# Shaping a nanobody against a copper-binding protein

The target is a copper-binding protein from Pelistega europaea, and the sequence used may represent just one domain of it.

Target sequence: MKTALLVATASLSAVVYAQQQTTIKGEVRRIDLDKGKIAIKQDAVSDFKLPAMTLMYEVNKGLLNGVKAGDKVKFTATQQNNRYIINEIKVDN

The site combines several strands with neighbouring loops, offering a mix of hydrophobic, polar and charged side chains. The binder is a nanobody (VHH), with three binding loops, CDR1 to CDR3, on a supporting framework.

Starting design: DVQLQESGGGLVQAGGSLRLSCAASGSTSEIQIMGWWRQAPGKEREFVARIVNGKYTYLADSVKGRFTISIDSAENTLALQMNRLKPEDTAVYYCFAYYDDNYWGQGTQVTVSS

Predicted complex (target, then binder):
Amino acid sequence: MKTALLVATASLSAVVYAQQQTTIKGEVRRIDLDKGKIAIKQDAVSDFKLPAMTLMYEVNKGLLNGVKAGDKVKFTATQQNNRYIINEIKVDN
Amino acid sequence: DVQLQESGGGLVQAGGSLRLSCAASGSTSEIQIMGWWRQAPGKEREFVARIVNGKYTYLADSVKGRFTISIDSAENTLALQMNRLKPEDTAVYYCFAYYDDNYWGQGTQVTVSS
């Protein structure tokens, strides 16, 4: 597929997305499966310009198999405007 | 539930100043992130400033050096001090709070005339 026009648009999208995504370690405090929300206690996240805090993330509930309150986790997340979205999450141990 | 009420908007000449306030009521004890967004006619809502834990601030590049965000701990009231206002700052300004969801005020109009 000769997609020179598509490369330009894909490149812009990838750049914006990559600037907002980071890998974080934390401890799960609360899970709301019905609303797809998870509260994670985390150290400061410089890429999000956030201090140490417990932050509520949006997450697809299909990513939460085997994840429960109290678990130590390693996850990737995106900050997009006022939303904090988990892209991948794994129990760390 | 969290309810947010903005005030302090109005008409001001370019170069002037305004101070917006946002009073938070309801279940506010868990809120750690508050801030301001704005929306000009025909444009998407854009970020202006936020404050975390009452002291960690972040401002949009377009308002750095001109706007200051703070919390009045005595009144549990968010403030936006807007100095050296430009016509481009004309918008509806929305207060927000974030804890388990995004909570928004109804907005207050700021109009900067040239």
């Amino acid at each position: 597929m000769k997609t020179a026009l598509l490369v330009a648009t894909a490149s812009l999208s990838a750049v914006v997305y990559a600037q907002q995504q980071t890998t974080i370690k934390g401890e799960v405090r609360r899970i709301d499966l019905d609303k797809g929300k998870i509260a994670i206690k985390q150290d400061a996240v410089s890429d999000f310009k956030l201090p140490a805090m417990t932050l509520m993330y949006e997450v697809n509930k299909g990513l939460l198999n085997g994840v429960k309150a109290g678990d130590k986790v390693k996850f990737t997340a995106t900050q997009q405007n006022n939303r904090y979205i988990i892209n991948e999450i794994k129990v760390d141990n | 539930d969290v309810q947010l009420q903005e005030s302090g908007g109005g008409l001001v000449q370019a170069g002037g100043s305004l101070r917006l306030s946002c009073a938070a009521s309801g279940s506010t004890s868990e809120i750690q992130i508050m801030g301001w967004w704005r929306q000009a006619p025909g444009k998407e809502r854009e970020f202006v400033a936020r404050i975390v834990n009452g002291k960690y601030t972040y401002l949009a590049d377009s308002v750095k050096g001109r706007f200051t965000i703070s919390i009045d701990s005595a009144e549990n009231t968010l403030a936006l001090q807007m100095n050296r206002l430009k016509p481009e700052d004309t918008a509806v300004y929305y207060c927000f709070a974030y804890y388990d969801d995004n909570y928004w005020g109804q907005g207050t109009q700021v109009t900067v005339s040239s």

No binding was measured; every structure and effect described here comes from computational prediction. Numbering runs sequentially along each chain and follows no antibody scheme. Target residues are always labelled as such, and all others belong to the binder. Each variant is made from and compared with the best design so far, and replacements are carried forward only where stated.

## Side chains of CDR3 and CDR2

Y98 in CDR3 lies against target L55, M56 and Y84 and hydrogen-bonds to the target M56 backbone. Weaker or stronger: the binder with Y98F?

Prediction: Neither. F98 keeps only the contact with target Y84, while Y58 gains a hydrogen bond to the target K49 backbone. The hydroxyl seems dispensable in this setting.

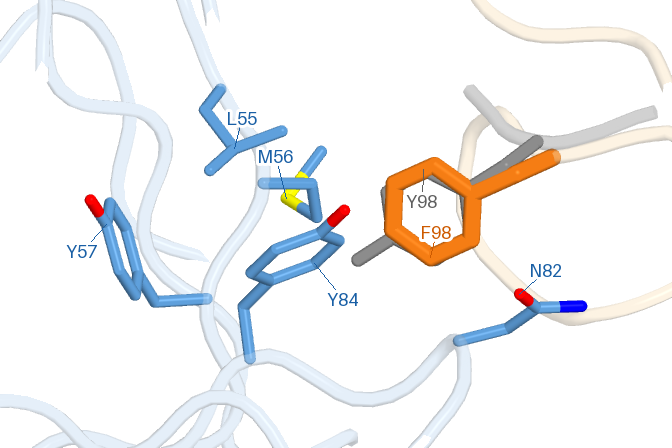
Y98F beside target L55, M56 and Y84, with the old side chain gray, the new one orange and target residues blue. Throughout, dashed lines are the polar contacts of just the one model drawn; the text counts only contacts that most of the models share.

R50 in CDR2 hydrogen-bonds to the backbone of target F48 and K49. Is complex formation favoured or disfavoured by R50Q?

Prediction: Strongly disfavoured. The binder can no longer be placed with confidence. Shorter and uncharged, glutamine probably serves those backbone carbonyls poorly.

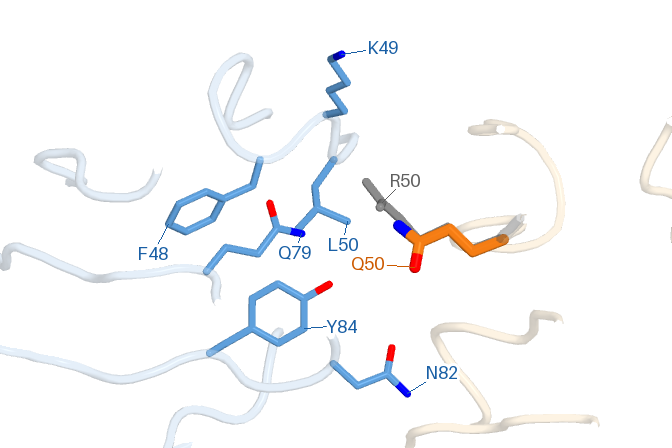
R50Q, overlaid on the earlier design, near target F48 and K49.

D101 in CDR3 forms a salt bridge with target K37. Is D101S deleterious to binding?

Prediction: No, it is neutral. Serine only grazes target K37, so the salt bridge apparently adds little, as is common for charge pairs exposed to water.

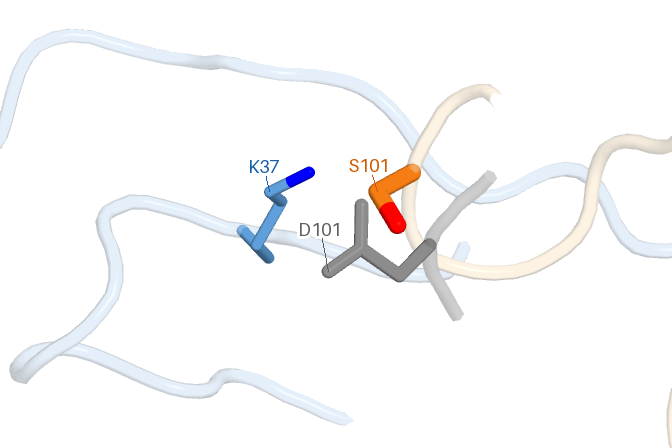
D101S next to target K37.

D100 in CDR3 rests against target M56, and its backbone hydrogen-bonds to target K37. What happens to binding if we go with D100I?

Prediction: It gets weaker. I100 keeps the backbone bond and leans on target K37, but R50, Y98 and N102 each lose a contact. A branched hydrophobic side chain may unsettle the loop beside this positive charge.

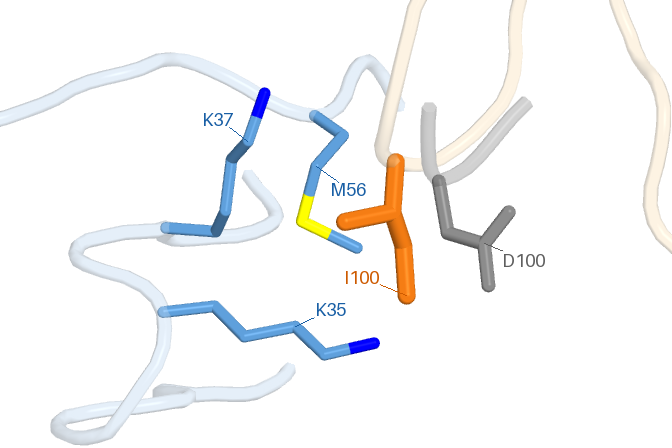
D100I with target K35, K37 and M56.

Y56 in CDR2 sits against target P51, while Y98 meets target L55, M56 and Y84. Weaker or stronger: the binder with Y56L+Y98F?

Prediction: Much weaker. No reliable binding arrangement emerges. Y98F alone was tolerated, so the cause is presumably Y56L or the combination.

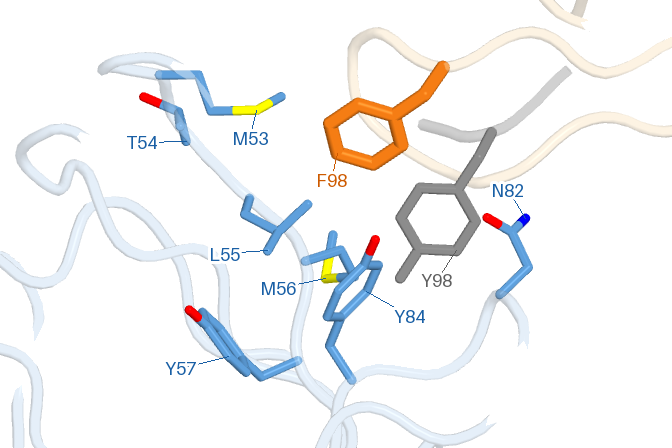
The Y98F replacement of Y56L+Y98F, with target L55, M56 and Y84.

Y56 has target P51 as its only partner. Is complex formation favoured or disfavoured by Y56L alone?

Prediction: Disfavoured, though less than with the pair. Leucine still reaches target P51, but Y99 and N102 lose hydrogen bonds to target R30 and N82, respectively. Aromatic rings stack well on proline, which may steady the whole binder.

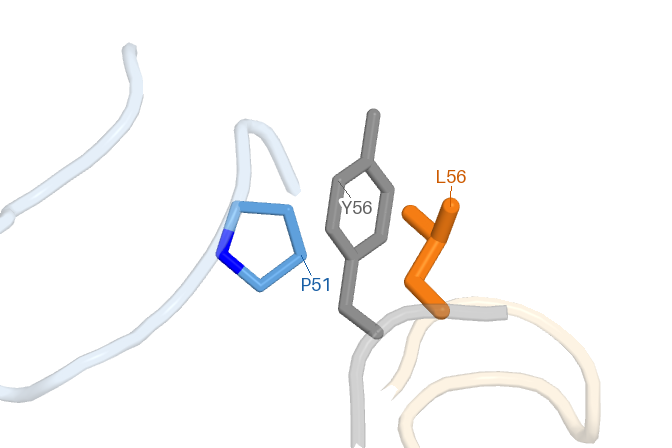
Y56L beside target P51.

## The base of CDR3 and the loops around it

F96, at the base of CDR3, presses against target N82. Is F96T deleterious to binding?

Prediction: No; it is advantageous. Threonine hardly meets target N82, and N102 loses its bond to that residue's backbone. However, framework F47 now contacts target K49, and Y58 reaches target L50 and P51. Removing the ring may let the binder settle closer on that side. F96T is carried forward.

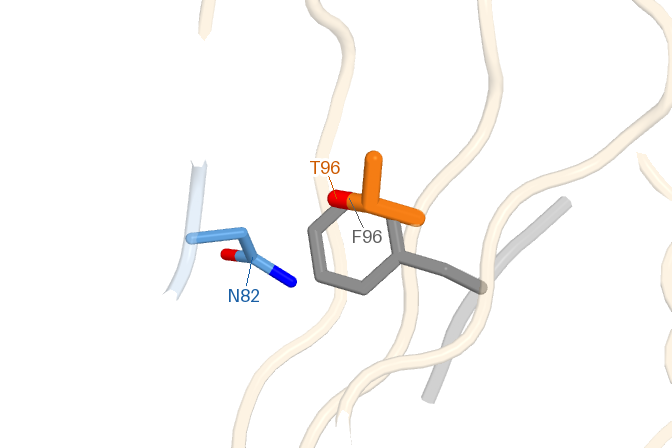
F96T next to target N82.

In this design, R50 hydrogen-bonds only to the target F48 backbone, and D101 merely brushes target K37. What happens to binding if we go with R50K+D101S?

Prediction: It improves. K50 bonds to the backbone of both target F48 and K49, S101 stays marginal, and I33 loses contact with target M53. Lysine plausibly fits the carbonyls well while preserving the charge, but this variant cannot separate the two replacements. Both are carried forward.

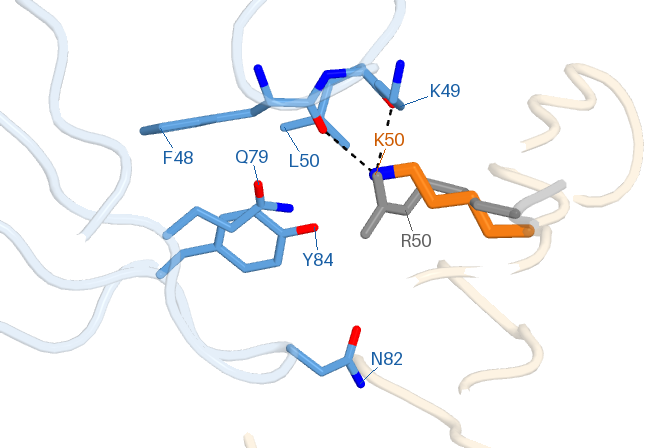
The R50K replacement of R50K+D101S, with target F48, K49 and Y84.

Y99 in CDR3 hydrogen-bonds to target R30. Weaker or stronger: the binder with Y99G?

Prediction: Stronger. The glycine backbone bonds to target K37. Q32 in CDR1 gains contact with target L55 and a bond to the target M56 backbone, and Y98 reaches target N82, although W104 leaves target N81. The extra room and flexibility probably help both loops approach. Y99G is carried forward.

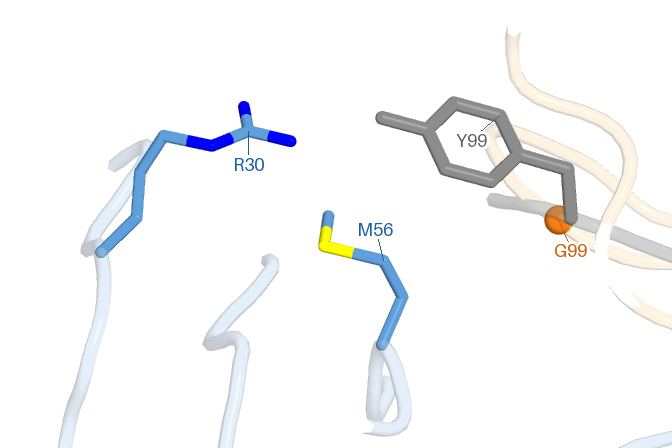
Y99G with target R30 and M56.

V52 in CDR2 nestles against target P51 and M53. Is complex formation favoured or disfavoured by V52T?

Prediction: Neither; it is essentially unaffected. Threonine keeps both contacts, probably because it shares valine's shape. T96 gains a hydrogen bond to target N82, while F47, K50 and Y58 each lose a contact around target K49 and L50.

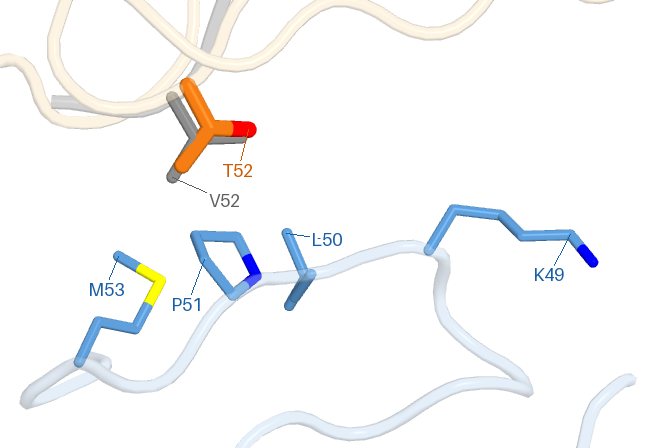
V52T beside target P51 and M53.

## CDR3 against the target strands

Y98 now touches target L55, N82, R83 and Y84 and bonds to the backbone of target M56 and Y84. N102, also in CDR3, bonds to target N82 and contacts target R83. Is Y98K+N102D deleterious to binding?

Prediction: No, it is neutral. K98 keeps the target M56 bond and target Y84 contact, while D102 stays on target N82 but lies near the like charge of target E58. Q32 and I33 lose contacts. New bonds from W37 and T96 to target N82, and a salt bridge from D100 to target R30, may compensate.

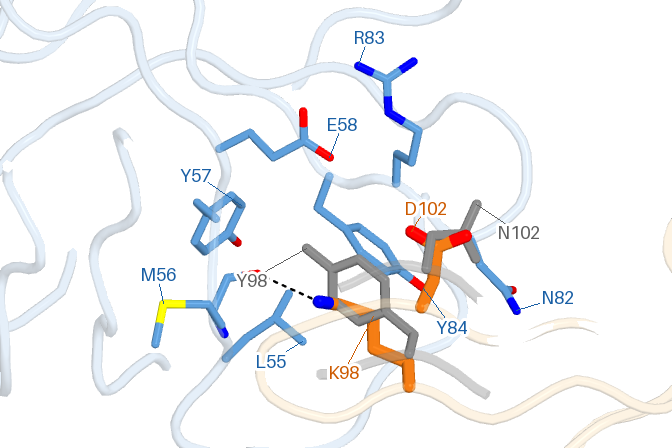
Y98K+N102D among target M56, E58, N82 and Y84.

T96 only skims target N82, whereas Y98 spans target L55, M56 and N82 to Y84. What happens to binding if we go with T96F+Y98F?

Prediction: It gets much weaker. The binder adopts a different pose, in which F96 has no consistent partner and F98 lies on target T54, L55 and M56. Restored bulk at 96 and the missing hydroxyl at 98 may both contribute.

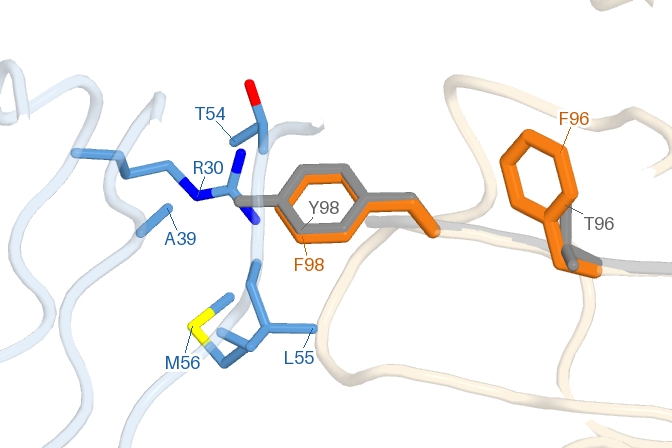
T96F+Y98F with the earlier binder overlaid, near target T54, L55 and M56.

G99 contacts target K37 through a backbone hydrogen bond. Weaker or stronger: the binder with G99L?

Prediction: Weaker. That bond disappears, and leucine makes only glancing contact with target M56. The contacts that Q32 and Y98 gained with glycine also go, suggesting that bulk here hinders a close fit.

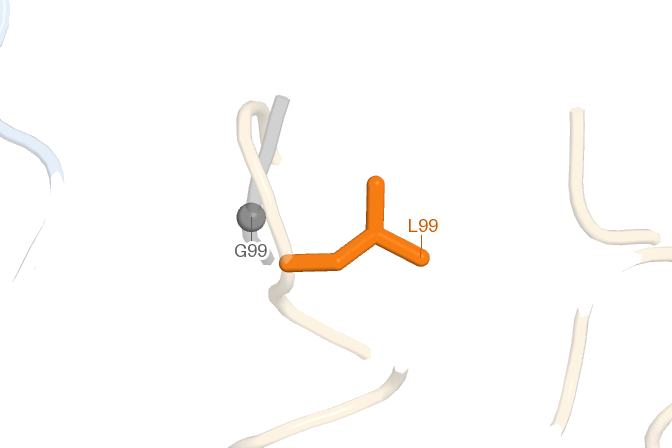
G99L, with no target residue near enough to be drawn.

## CDR1 and neighbouring CDR3

I33 in CDR1 now lies against target Y84. Is complex formation favoured or disfavoured by I33N?

Prediction: Strongly disfavoured. The binder's placement becomes uncertain. A polar amide probably suits the hydrophobic surroundings of target L50, M53, L55 and Y84 poorly.

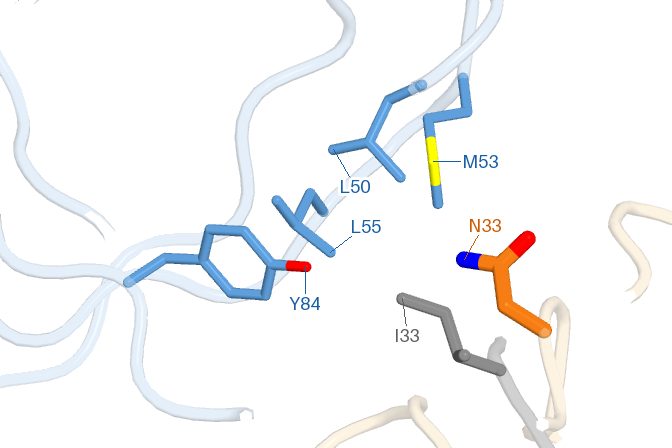
I33N among target L50, M53, L55 and Y84.

E30 in CDR1 forms a salt bridge with target R30. Is E30D deleterious to binding?

Prediction: No, it is neutral. The shorter aspartate holds no lasting contact, Q32 leaves target L55, and W104 regains target N81. This salt bridge also appears optional.

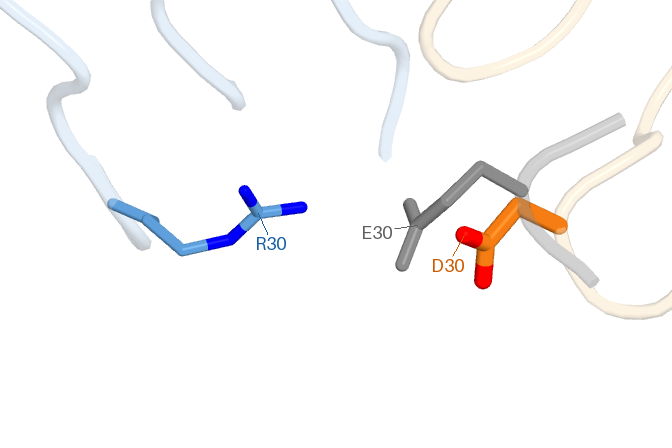
E30D near target R30.

Y98 fits between target L55 and Y84, bonding to the backbone of target M56 and Y84. What happens to binding if we go with Y98L?

Prediction: It gets weaker. Leucine retains only contact with target Y84, though W104 picks up target N81. It may fall short because it offers neither the ring of phenylalanine and tyrosine nor the long polar reach of lysine.

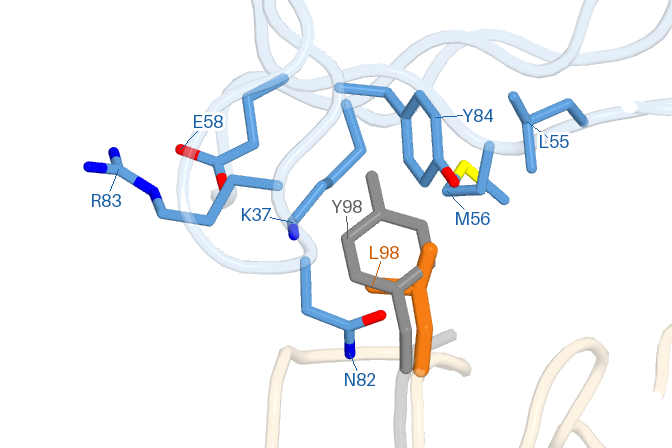
Y98L with target L55, M56, R83 and Y84.

S101 makes only faint contact with target K37. Weaker or stronger: the binder with S101D?

Prediction: Neither. The salt bridge returns and N102 bonds to the target N82 backbone, but Q32 loses its target L55 contact and target M56 backbone bond. With position 101 indifferent in both directions, R50K probably accounts for the gain from R50K+D101S.

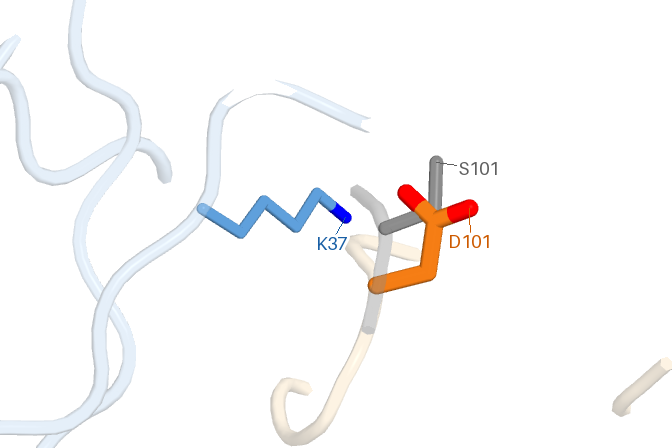
S101D next to target K37.

The G99 backbone bonds to target K37, and N102 meets target N82 and R83. Is complex formation favoured or disfavoured by G99L+N102R?

Prediction: Strongly disfavoured. L99 brings the same losses as before. R102 bonds to the target N81 backbone but sits close to positively charged target R83. Since G99L alone cost less, this repulsion plausibly adds to the penalty.

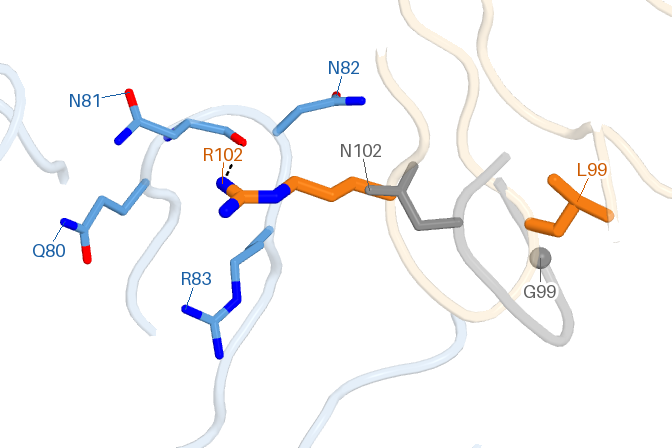
G99L+N102R, with target N81, N82 and R83.

## What this target wants from a binder

The best design overall carries R50K+F96T+Y99G+D101S. It is predicted to bind far better than the starting design, with a confidently modelled interface.

Final design: DVQLQESGGGLVQAGGSLRLSCAASGSTSEIQIMGWWRQAPGKEREFVAKIVNGKYTYLADSVKGRFTISIDSAENTLALQMNRLKPEDTAVYYCTAYGDSNYWGQGTQVTVSS

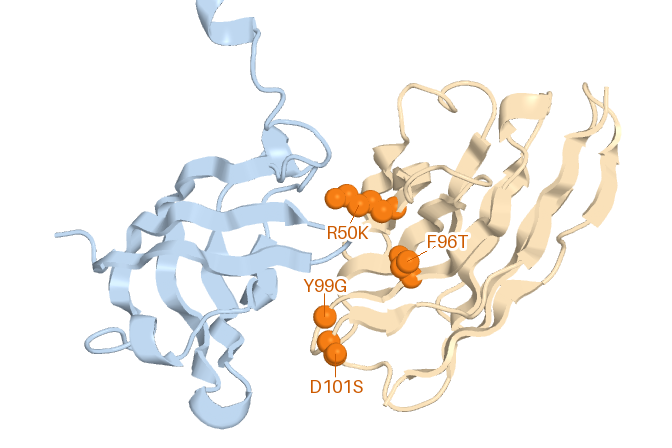
The whole final complex, with the target pale blue, the binder pale orange and side chains that differ from the start as orange spheres.

In CDR2, the predictions favour a positive side chain at 50, probably lysine, for the backbone of target F48 and K49. They also favour tyrosine at 56 against target P51, while 52 accepts valine or threonine. In CDR1, they favour hydrophobic I33 against target Y84, with Q32 lying along target M53 to M56.

In CDR3, the favoured pattern is small threonine at 96 and glycine at 99, flanking a tyrosine at 98 that links target M56 and Y84. Aspartate is preferred to isoleucine at 100, and neutral N102 suits target N82 and R83. The salt bridges from positions 30 and 101 appear dispensable.

The predictions argue against glutamine at 50, asparagine at 33, leucine at 56 or 98, bulk at 96 or 99, and probably a positive charge at 102. They also call for caution with combinations, since Y98F looks harmless alone yet belongs to two pairs predicted to bind much more weakly.